Researcher: The target is a response regulatory domain-containing protein, possibly just one domain of it: MPTASILVLEDEDLIRDLLTTVLEDAGFKVTAFQTADQGCDFLETHPGEVNMVVSDIRMPGKMDGYDLSMLAAERWPALPILLTSGFSGRDLVLGPNVEFLPKPWTSERLLNKVNKSLHIH

The starting binder is a nanobody: QWQLVESGGGLVQAGGSLRLSCTASGFTVSTYHTGWYRQTAGNEREWVAFIFTSGSTNYADSVKGRFTISRDNAKNTVYLQMNSLKPEDTAVYYCATWRRVGGEHLGYWGQGTPVTVSS

The predicted pose of the binder on its target:
Amino acid sequence: MPTASILVLEDEDLIRDLLTTVLEDAGFKVTAFQTADQGCDFLETHPGEVNMVVSDIRMPGKMDGYDLSMLAAERWPALPILLTSGFSGRDLVLGPNVEFLPKPWTSERLLNKVNKSLHIH
Amino acid sequence: QWQLVESGGGLVQAGGSLRLSCTASGFTVSTYHTGWYRQTAGNEREWVAFIFTSGSTNYADSVKGRFTISRDNAKNTVYLQMNSLKPEDTAVYYCATWRRVGGEHLGYWGQGTPVTVSS
């Protein structure tokens, strides 16, 4: 029985570790990077291996998490993406298959969003 | 001044059709990703259909096979053709655009056009 694989993109070490711990405790396989650029490279070189992305919006590099969400919505249309931010996303235009989770979040709210996104596929 | 204006909403009976239009002024719509969204009272806006600058399209599961998004570059307009309408399609429909310009995420929303589907 395959375990769902989640790609986590978060530049803050403590938040990245927390995301990984919560998701692994819920039974997911987690691969984590500090940048959206690294996440994009991983998606390109591991086709079909990632079932969902959880990404912060603001990260250093060429692209941020929002850029990745739009690229991925076109390139990998079945790949659900959950964007996190401490910034209000009220006027943010979200692409297809993209959900938003404002910080601060609870484990319960994170897992509810993740479980919802993974059932859509 | 940069604007998106939706039109074509109204009252229609279940099983009927409507065509929504989203016309851009002040910018070229084909250089932006464009989507249709809808909102019922007390709920968040939900994504309905999306057309990328490449021309690729994607649809929410709830509307696949019934709705079609298209773009007419000569009229600077994006359309949503809504067929086989159901009462649950009743909502205010919005179009929105997005692109990245100079490191900023630039997006515009229309004012919304109400659609009511009656039995």
């Amino acid at each position: 029985m395959p375990t769902a694989s989640i790609l986590v993109l978060e530049d803050e070490d403590l938040i990245r570790d927390l995301l990984t711990t919560v998701l692994e405790d819920a039974g997911f396989k987690v691969t984590a990077f500090q940048t959206a650029d690294q996440g994009c490279d991983f998606l390109e070189t591991h086709p079909g291996e990632v079932n969902m992305v959880v990404s912060d919006i603001r990260m250093p590099g060429k692209m941020d998490g929002y850029d990745l969400s739009m690229l991925a919505a076109e390139r990998w249309p079945a790949l659900p993406i959950l964007l996190t931010s401490g910034f209000s996303g009220r006027d943010l235009v979200l692409g297809p298959n993209v959900e938003f989770l404002p910080k601060p979040w609870t484990s319960e709210r994170l897992l509810n969003k993740v479980n919802k996104s993974l059932h859509i596929h | 001044q940069w604007q998106l204006v939706e039109s074509g909403g109204g009252l229609v009976q279940a099983g009927g059709s409507l065509r929504l239009s989203c016309t851009a002024s002040g910018f070229t719509v084909s250089t932006y990703h464009t989507g249709w969204y809808r909102q019922t009272a007390g709920n968040e806006r939900e994504w309905v259909a999306f057309i990328f600058t490449s021309g690729s399209t994607n649809y929410a599961d709830s509307v696949k096979g019934r709705f079609t998004i298209s773009r007419d570059n000569a009229k600077n307009t994006v359309y949503l053709q809504m067929n086989s309408l159901k009462p649950e399609d009743t909502a205010v429909y919005y179009c929105a655009t997005w692109r990245r310009v100079g490191g900023e995420h630039l997006g515009y929303w229309g004012q919304g056009t109400p659609v009511t589907v009656s039995s």

How does it sit on the target?

Modeller: Every structure and every effect on binding here is a computed prediction, not a measurement. Numbering runs sequentially along each chain, with no antibody scheme.

The nanobody gathers around a target loop. Its Y37, A96, W98 and W109 meet target V93, while its W47, F50, F52 and N58 surround target P96. Along a target helix, CDR2 reaches M70, A73 and E74, and CDR3 reaches Y66, D67 and M70.

Researcher: True or false: relative to the start, the binder mutations T97W/R100N would favor binding.

Modeller: False; they are predicted to disfavor it. In CDR3, T97 only grazes target V93, while R100 forms a salt bridge with target D67. Neutral asparagine cannot keep that charge pairing, and tryptophan adds bulk, so either could be responsible. The design cannot be placed reliably, and the start remains the incumbent.

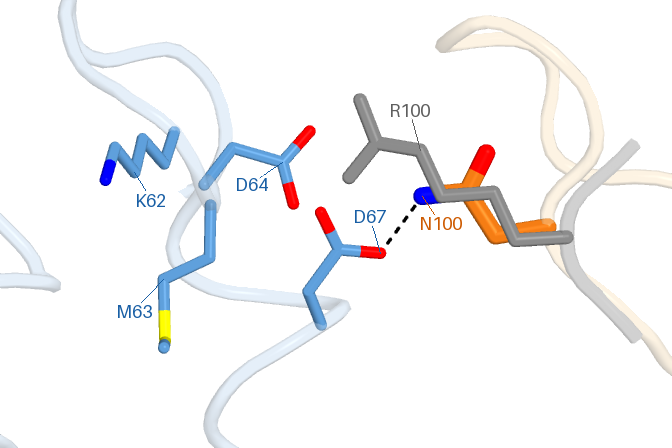
R100N beside target D64 and D67, with the old side chain gray, the new one orange and target residues blue. Dashes in these pictures mark polar contacts in a single prediction; only those that persist from model to model count as bonds in the text.

Researcher: Predict the direction in which N58K shifts affinity.

Modeller: Downward; predicted affinity drops. N58 in CDR2 rests against target P96. A longer, charged side chain may sit poorly beside that nonpolar ring, though where the lysine ends up is uncertain.

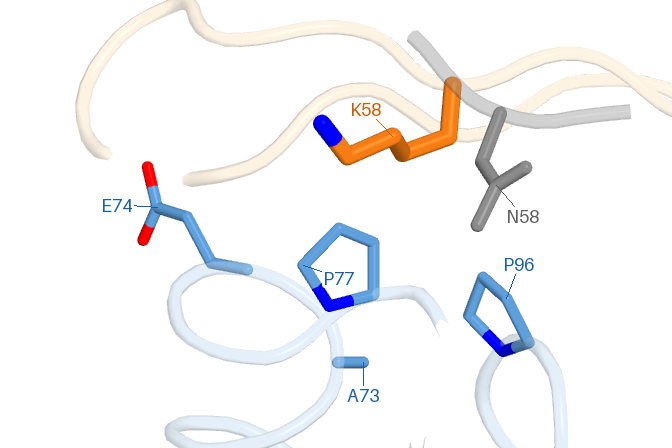
N58K with target A73, E74, P77 and P96.

Researcher: How's binding affected by F52Y?

Modeller: Very negatively, by prediction. F52 in CDR2 lies against target A73, E74 and P96, spanning helix and loop. Tyrosine adds only a hydroxyl, which may lack room or a partner there, but there is no dependable model of the new complex to check.

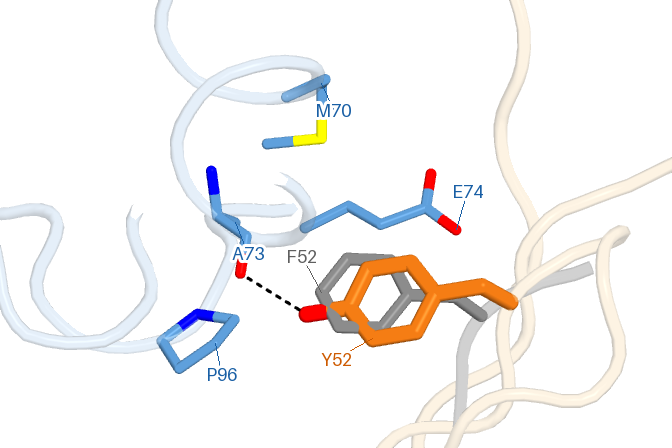
F52Y among target M70, A73, E74 and P96.

Researcher: Which direction does affinity move with F50K/T97M?

Modeller: Sharply downward in the prediction, with no clear binding arrangement. F50 in CDR2 covers target M70, G95 and P96. Putting a charge on that largely nonpolar patch is a plausible cost, although the methionine replacing T97, near target V93, could contribute.

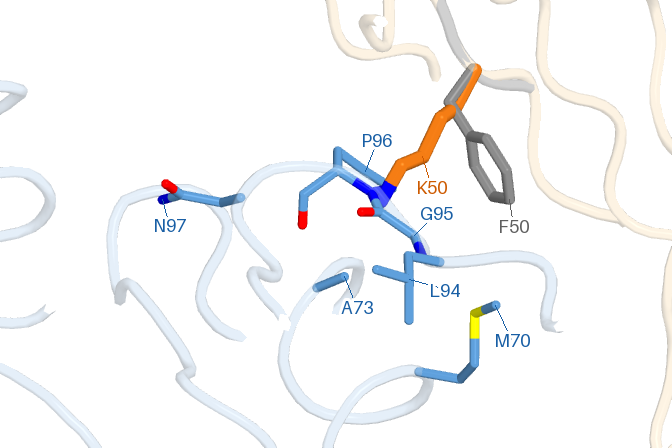
F50K laid onto the earlier design's pose, with target M70, G95 and P96.

Researcher: Tell me whether G107F leaves binding better or worse than the incumbent's.

Modeller: Better, as modelled. This CDR3 glycine has no consistent contact, whereas phenylalanine nestles against target Y66, L92 and V93, probably filling space between helix and loop. Binder H33 also gains contact with target M70, while binder W98 loses its hydrogen bond to target Y66. This design becomes the incumbent.

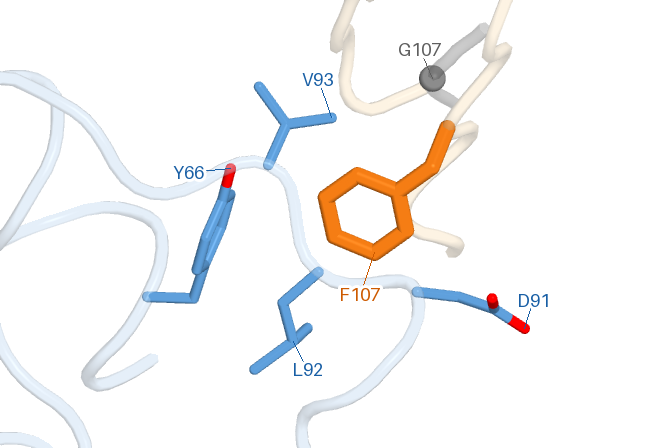
G107F with target Y66, D91, L92 and V93.

Researcher: True or false: W98F/F107D would favor binding over that incumbent.

Modeller: False; predicted binding is far weaker. In CDR3, F98 keeps the tryptophan's contacts with target Y66 and M70 and adds V93, but D107 retains only target V93, losing Y66 and L92. Binder E44 also comes near the like-charged target E99. Trading a ring for a carboxylate is the likelier problem, though neither mutation is isolated.

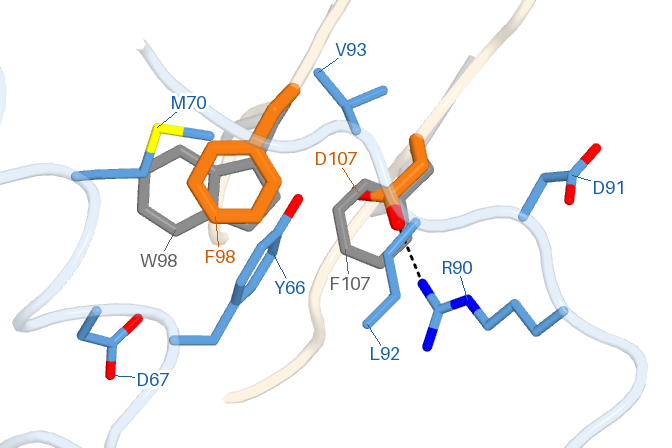
W98F/F107D with target Y66, M70, L92 and V93.

Researcher: Predict which way F52R shifts affinity.

Modeller: Downward; a large drop is expected. The flat ring against target A73, E74 and P96 gives way to a flexible, charged chain that probably fits that surface less well. The new contacts cannot be assigned with confidence.

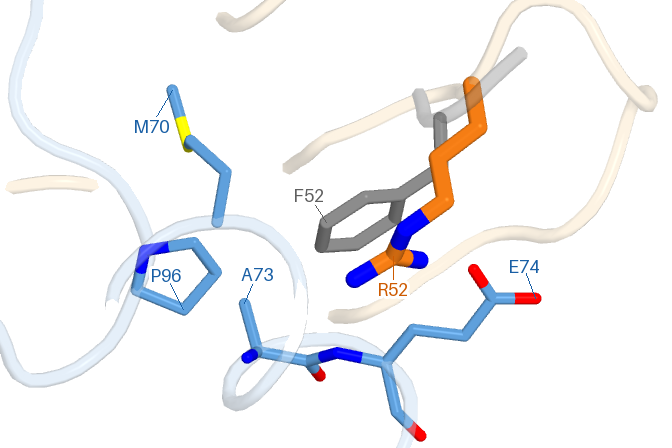
F52R beside target M70, A73, E74 and P96.

Researcher: How's binding affected by F107L?

Modeller: Negatively, by a wide predicted margin, and the binder's placement becomes uncertain. Leucine is still hydrophobic, which suggests that spanning target Y66, L92 and V93 also takes phenylalanine's reach and flat face.

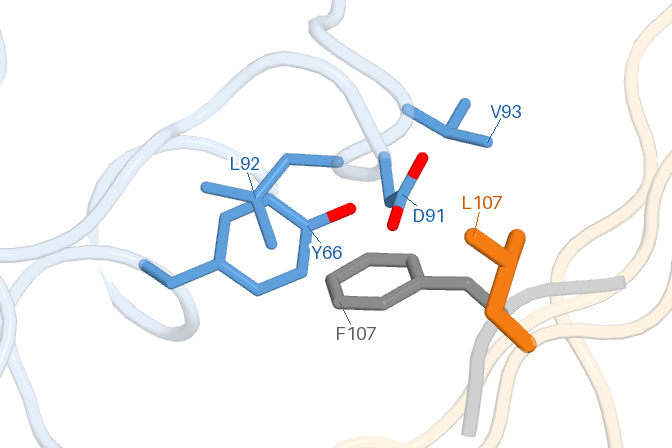
F107L with target Y66, L92 and V93.

Researcher: Which direction does affinity move with S56T/R100K?

Modeller: Upward, in the prediction. T56 in CDR2 touches and hydrogen-bonds to target E74, as the incumbent's serine does, and K100 preserves the salt bridge to target D67. Binder H105 gains packing against target D64, while binder H33 leaves target M70. These contacts don't clearly explain the gain or single out either mutation. Both carry forward.

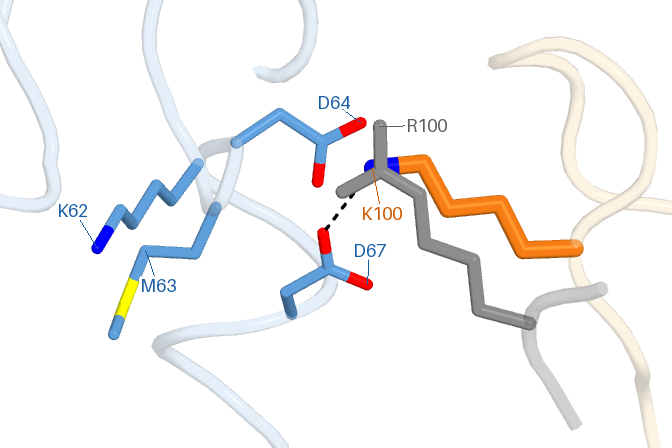
R100K near target K62, D64 and D67.

Researcher: Tell me whether S54I/A96V leaves binding better or worse.

Modeller: Far worse, as computed, with no trustworthy placement. Isoleucine removes the CDR2 hydroxyl that hydrogen-bonds to target E74, and valine enlarges the small CDR3 side chain against target V93. The lost bond, crowding or both could be at fault.

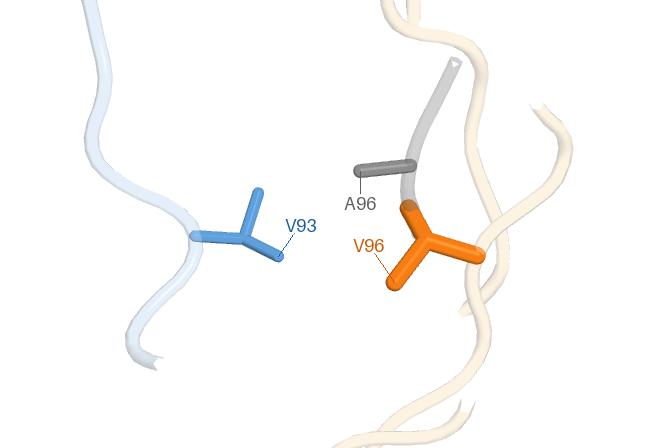
A96V beside target V93.

Researcher: True or false: A96T alone would favor binding.

Modeller: False; it is predicted to disfavor binding strongly. Threonine still touches target V93, but binder F52 and N58 lose target P96, and binder F107 loses a contact with target D91. A branched side chain here may nudge the whole loop out of its seat.

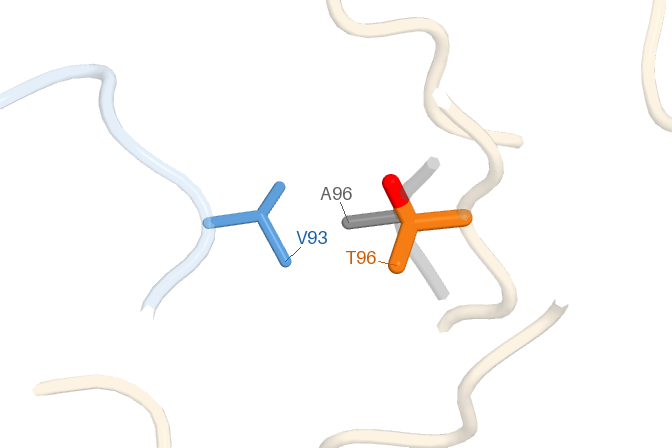
A96T next to target V93.

Researcher: Predict the direction in which H105F shifts affinity.

Modeller: Downward; modelled affinity falls steeply. H105 in CDR3 touches target D64 and Y66 and hydrogen-bonds to D64. Phenylalanine keeps both neighbors but cannot make the bond, so the polar interaction appears to matter beyond simply having a ring.

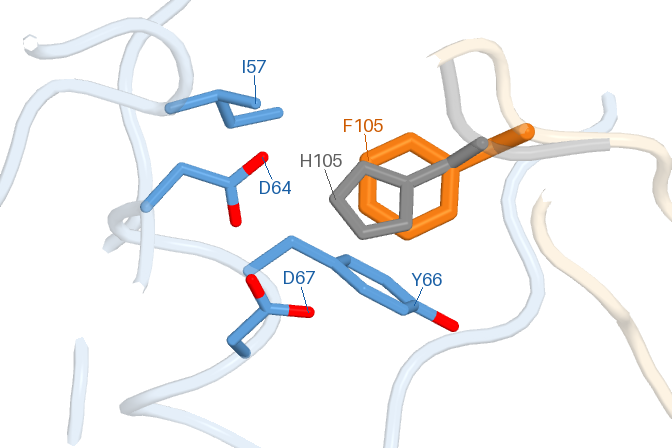
H105F with target D64, Y66 and D67.

Researcher: How's binding affected by A96L/F107I?

Modeller: Very negatively, the prediction says, and it settles on no reliable complex. Leucine may crowd target V93 where alanine fits, while isoleucine removes the ring lying against target Y66, D91, L92 and V93. Both readings agree with earlier designs, but their shares cannot be separated.

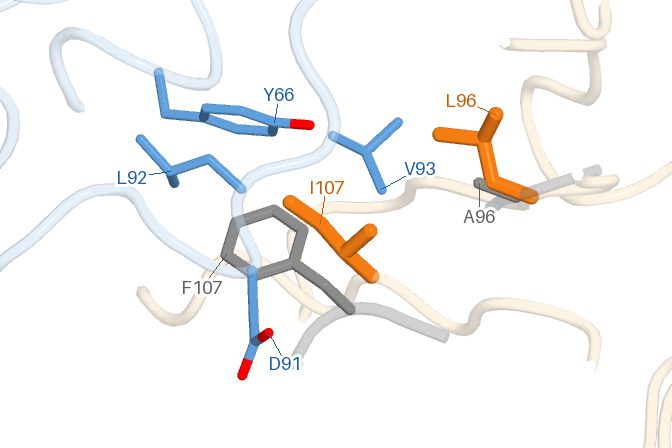
A96L/F107I laid onto the earlier design's pose, with target Y66, L92 and V93.

Researcher: Which direction does affinity move with F50H?

Modeller: Steeply downward, as predicted. Histidine keeps a ring, but a smaller, more polar one that presumably suits target M70, G95 and P96 less well. That is an inference from the old contacts, since the new arrangement is unresolved.

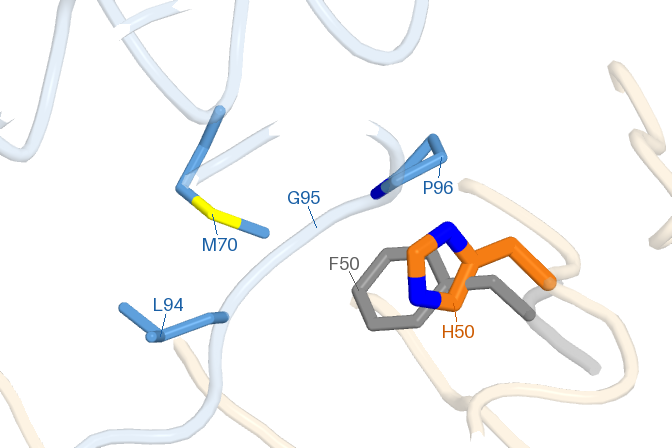
F50H by target M70, G95 and P96.

Researcher: Tell me whether F107W leaves binding better or worse than the incumbent's.

Modeller: Worse, by prediction. Tryptophan keeps target V93 and hydrogen-bonds to target Y66, but gives up D91 and L92. Despite some new contacts elsewhere, binder A96 loses target V93, and binder F52 and N58 lose target P96. The larger ring seems to shift how the nanobody sits.

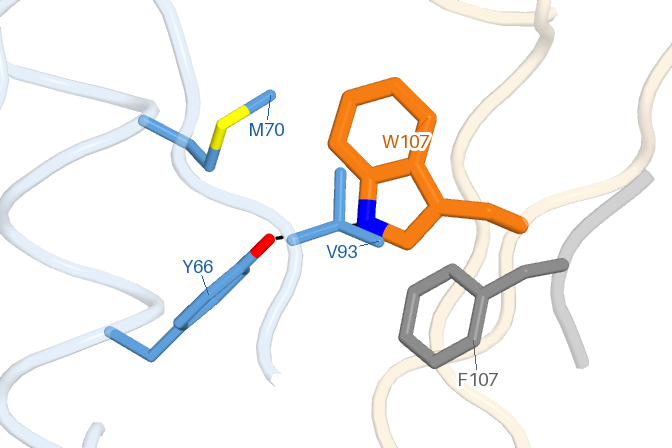
F107W with target Y66, M70 and V93, the old binder laid onto the new pose.

Researcher: True or false: W98Y would favor binding.

Modeller: True; predicted binding improves. Tyrosine keeps the contacts with target Y66 and M70 and adds V93, so the smaller ring may fit better between helix and loop. Binder H33 regains target M70, while binder H105 loses packing against target D64 but keeps its hydrogen bond. W98Y joins the incumbent.

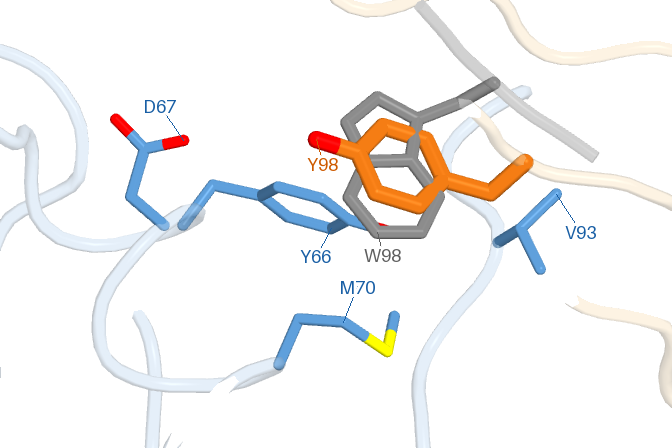
W98Y among target Y66, D67, M70 and V93.

Researcher: Predict which way H105N shifts affinity.

Modeller: Downward; affinity is expected to drop. Asparagine stays against target Y66 but, although polar, misses the hydrogen bond to target D64, perhaps because it is shorter. Phenylalanine loses the same bond, which strengthens the case for its importance.

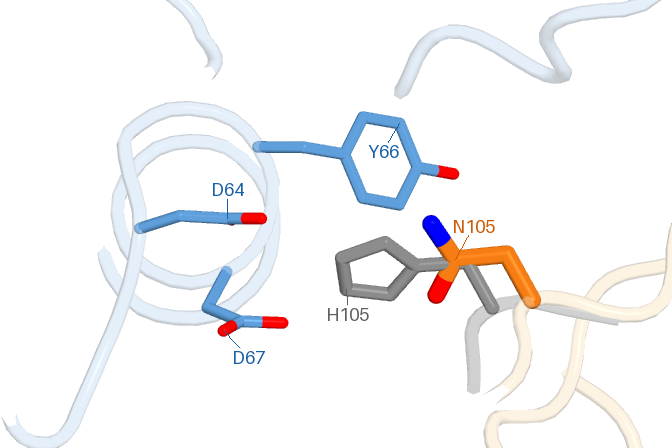
H105N beside target D64, Y66 and D67.

Researcher: How's binding affected by F52R on this incumbent?

Modeller: Very negatively again, as modelled. Arginine forms a salt bridge with target E74 but abandons target A73 and P96, and binder S54 loses its hydrogen bond to E74. The charge pair apparently cannot repay those losses.

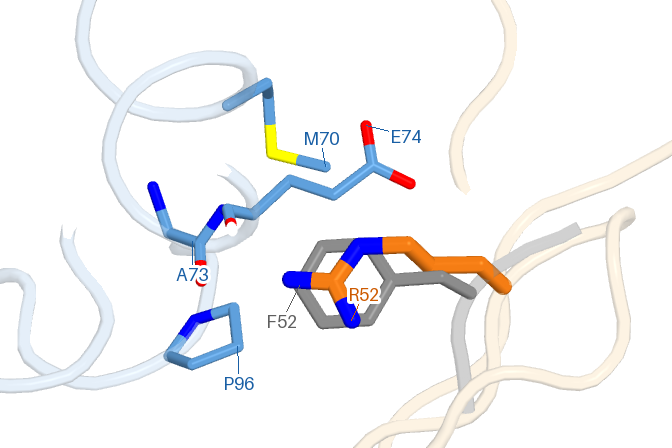
F52R with target M70, A73, E74 and P96.

Researcher: Which design comes out best overall?

Modeller: The one carrying S56T/W98Y/R100K/G107F, predicted to bind far better than the start: QWQLVESGGGLVQAGGSLRLSCTASGFTVSTYHTGWYRQTAGNEREWVAFIFTSGTTNYADSVKGRFTISRDNAKNTVYLQMNSLKPEDTAVYYCATYRKVGGEHLFYWGQGTPVTVSS

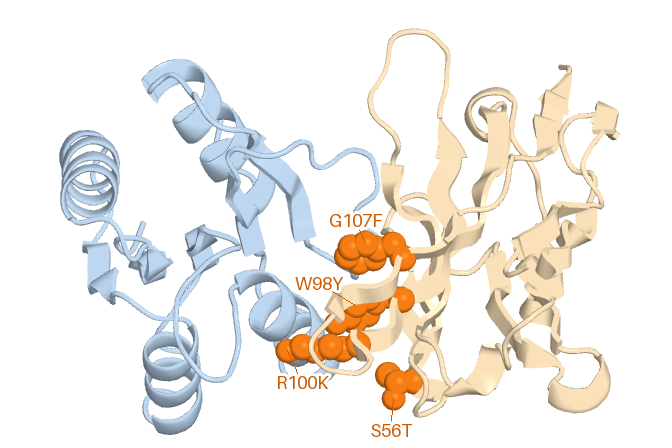
The whole final complex, with the target pale blue, the binder pale orange and side chains that differ from the start as orange spheres.

Researcher: What does this target want from a binder?

Modeller: The predictions favor well-fitted aromatic rings between the target's helix and loop. Binder F50 and F52 cover target P96 and the neighboring helix, while binder Y98 and F107 share target Y66 and V93. Bigger is not automatically better, since tryptophan ranks lower at both 98 and 107. Binder position 96 does best as a small alanine, and framework Y37 and W109 hydrogen-bond to the loop's backbone.

Around that core, the predictions favor partners for the target's acidic residues: binder H105 for D64, K100 for D67 and S54 for E74, though positions 54 and 100 change only in paired mutations. They disfavor polar or charged replacements at binder 50 and 52, lysine at 58, extra bulk at 96, nonaromatic side chains at 107, and giving up the hydrogen bond at 105.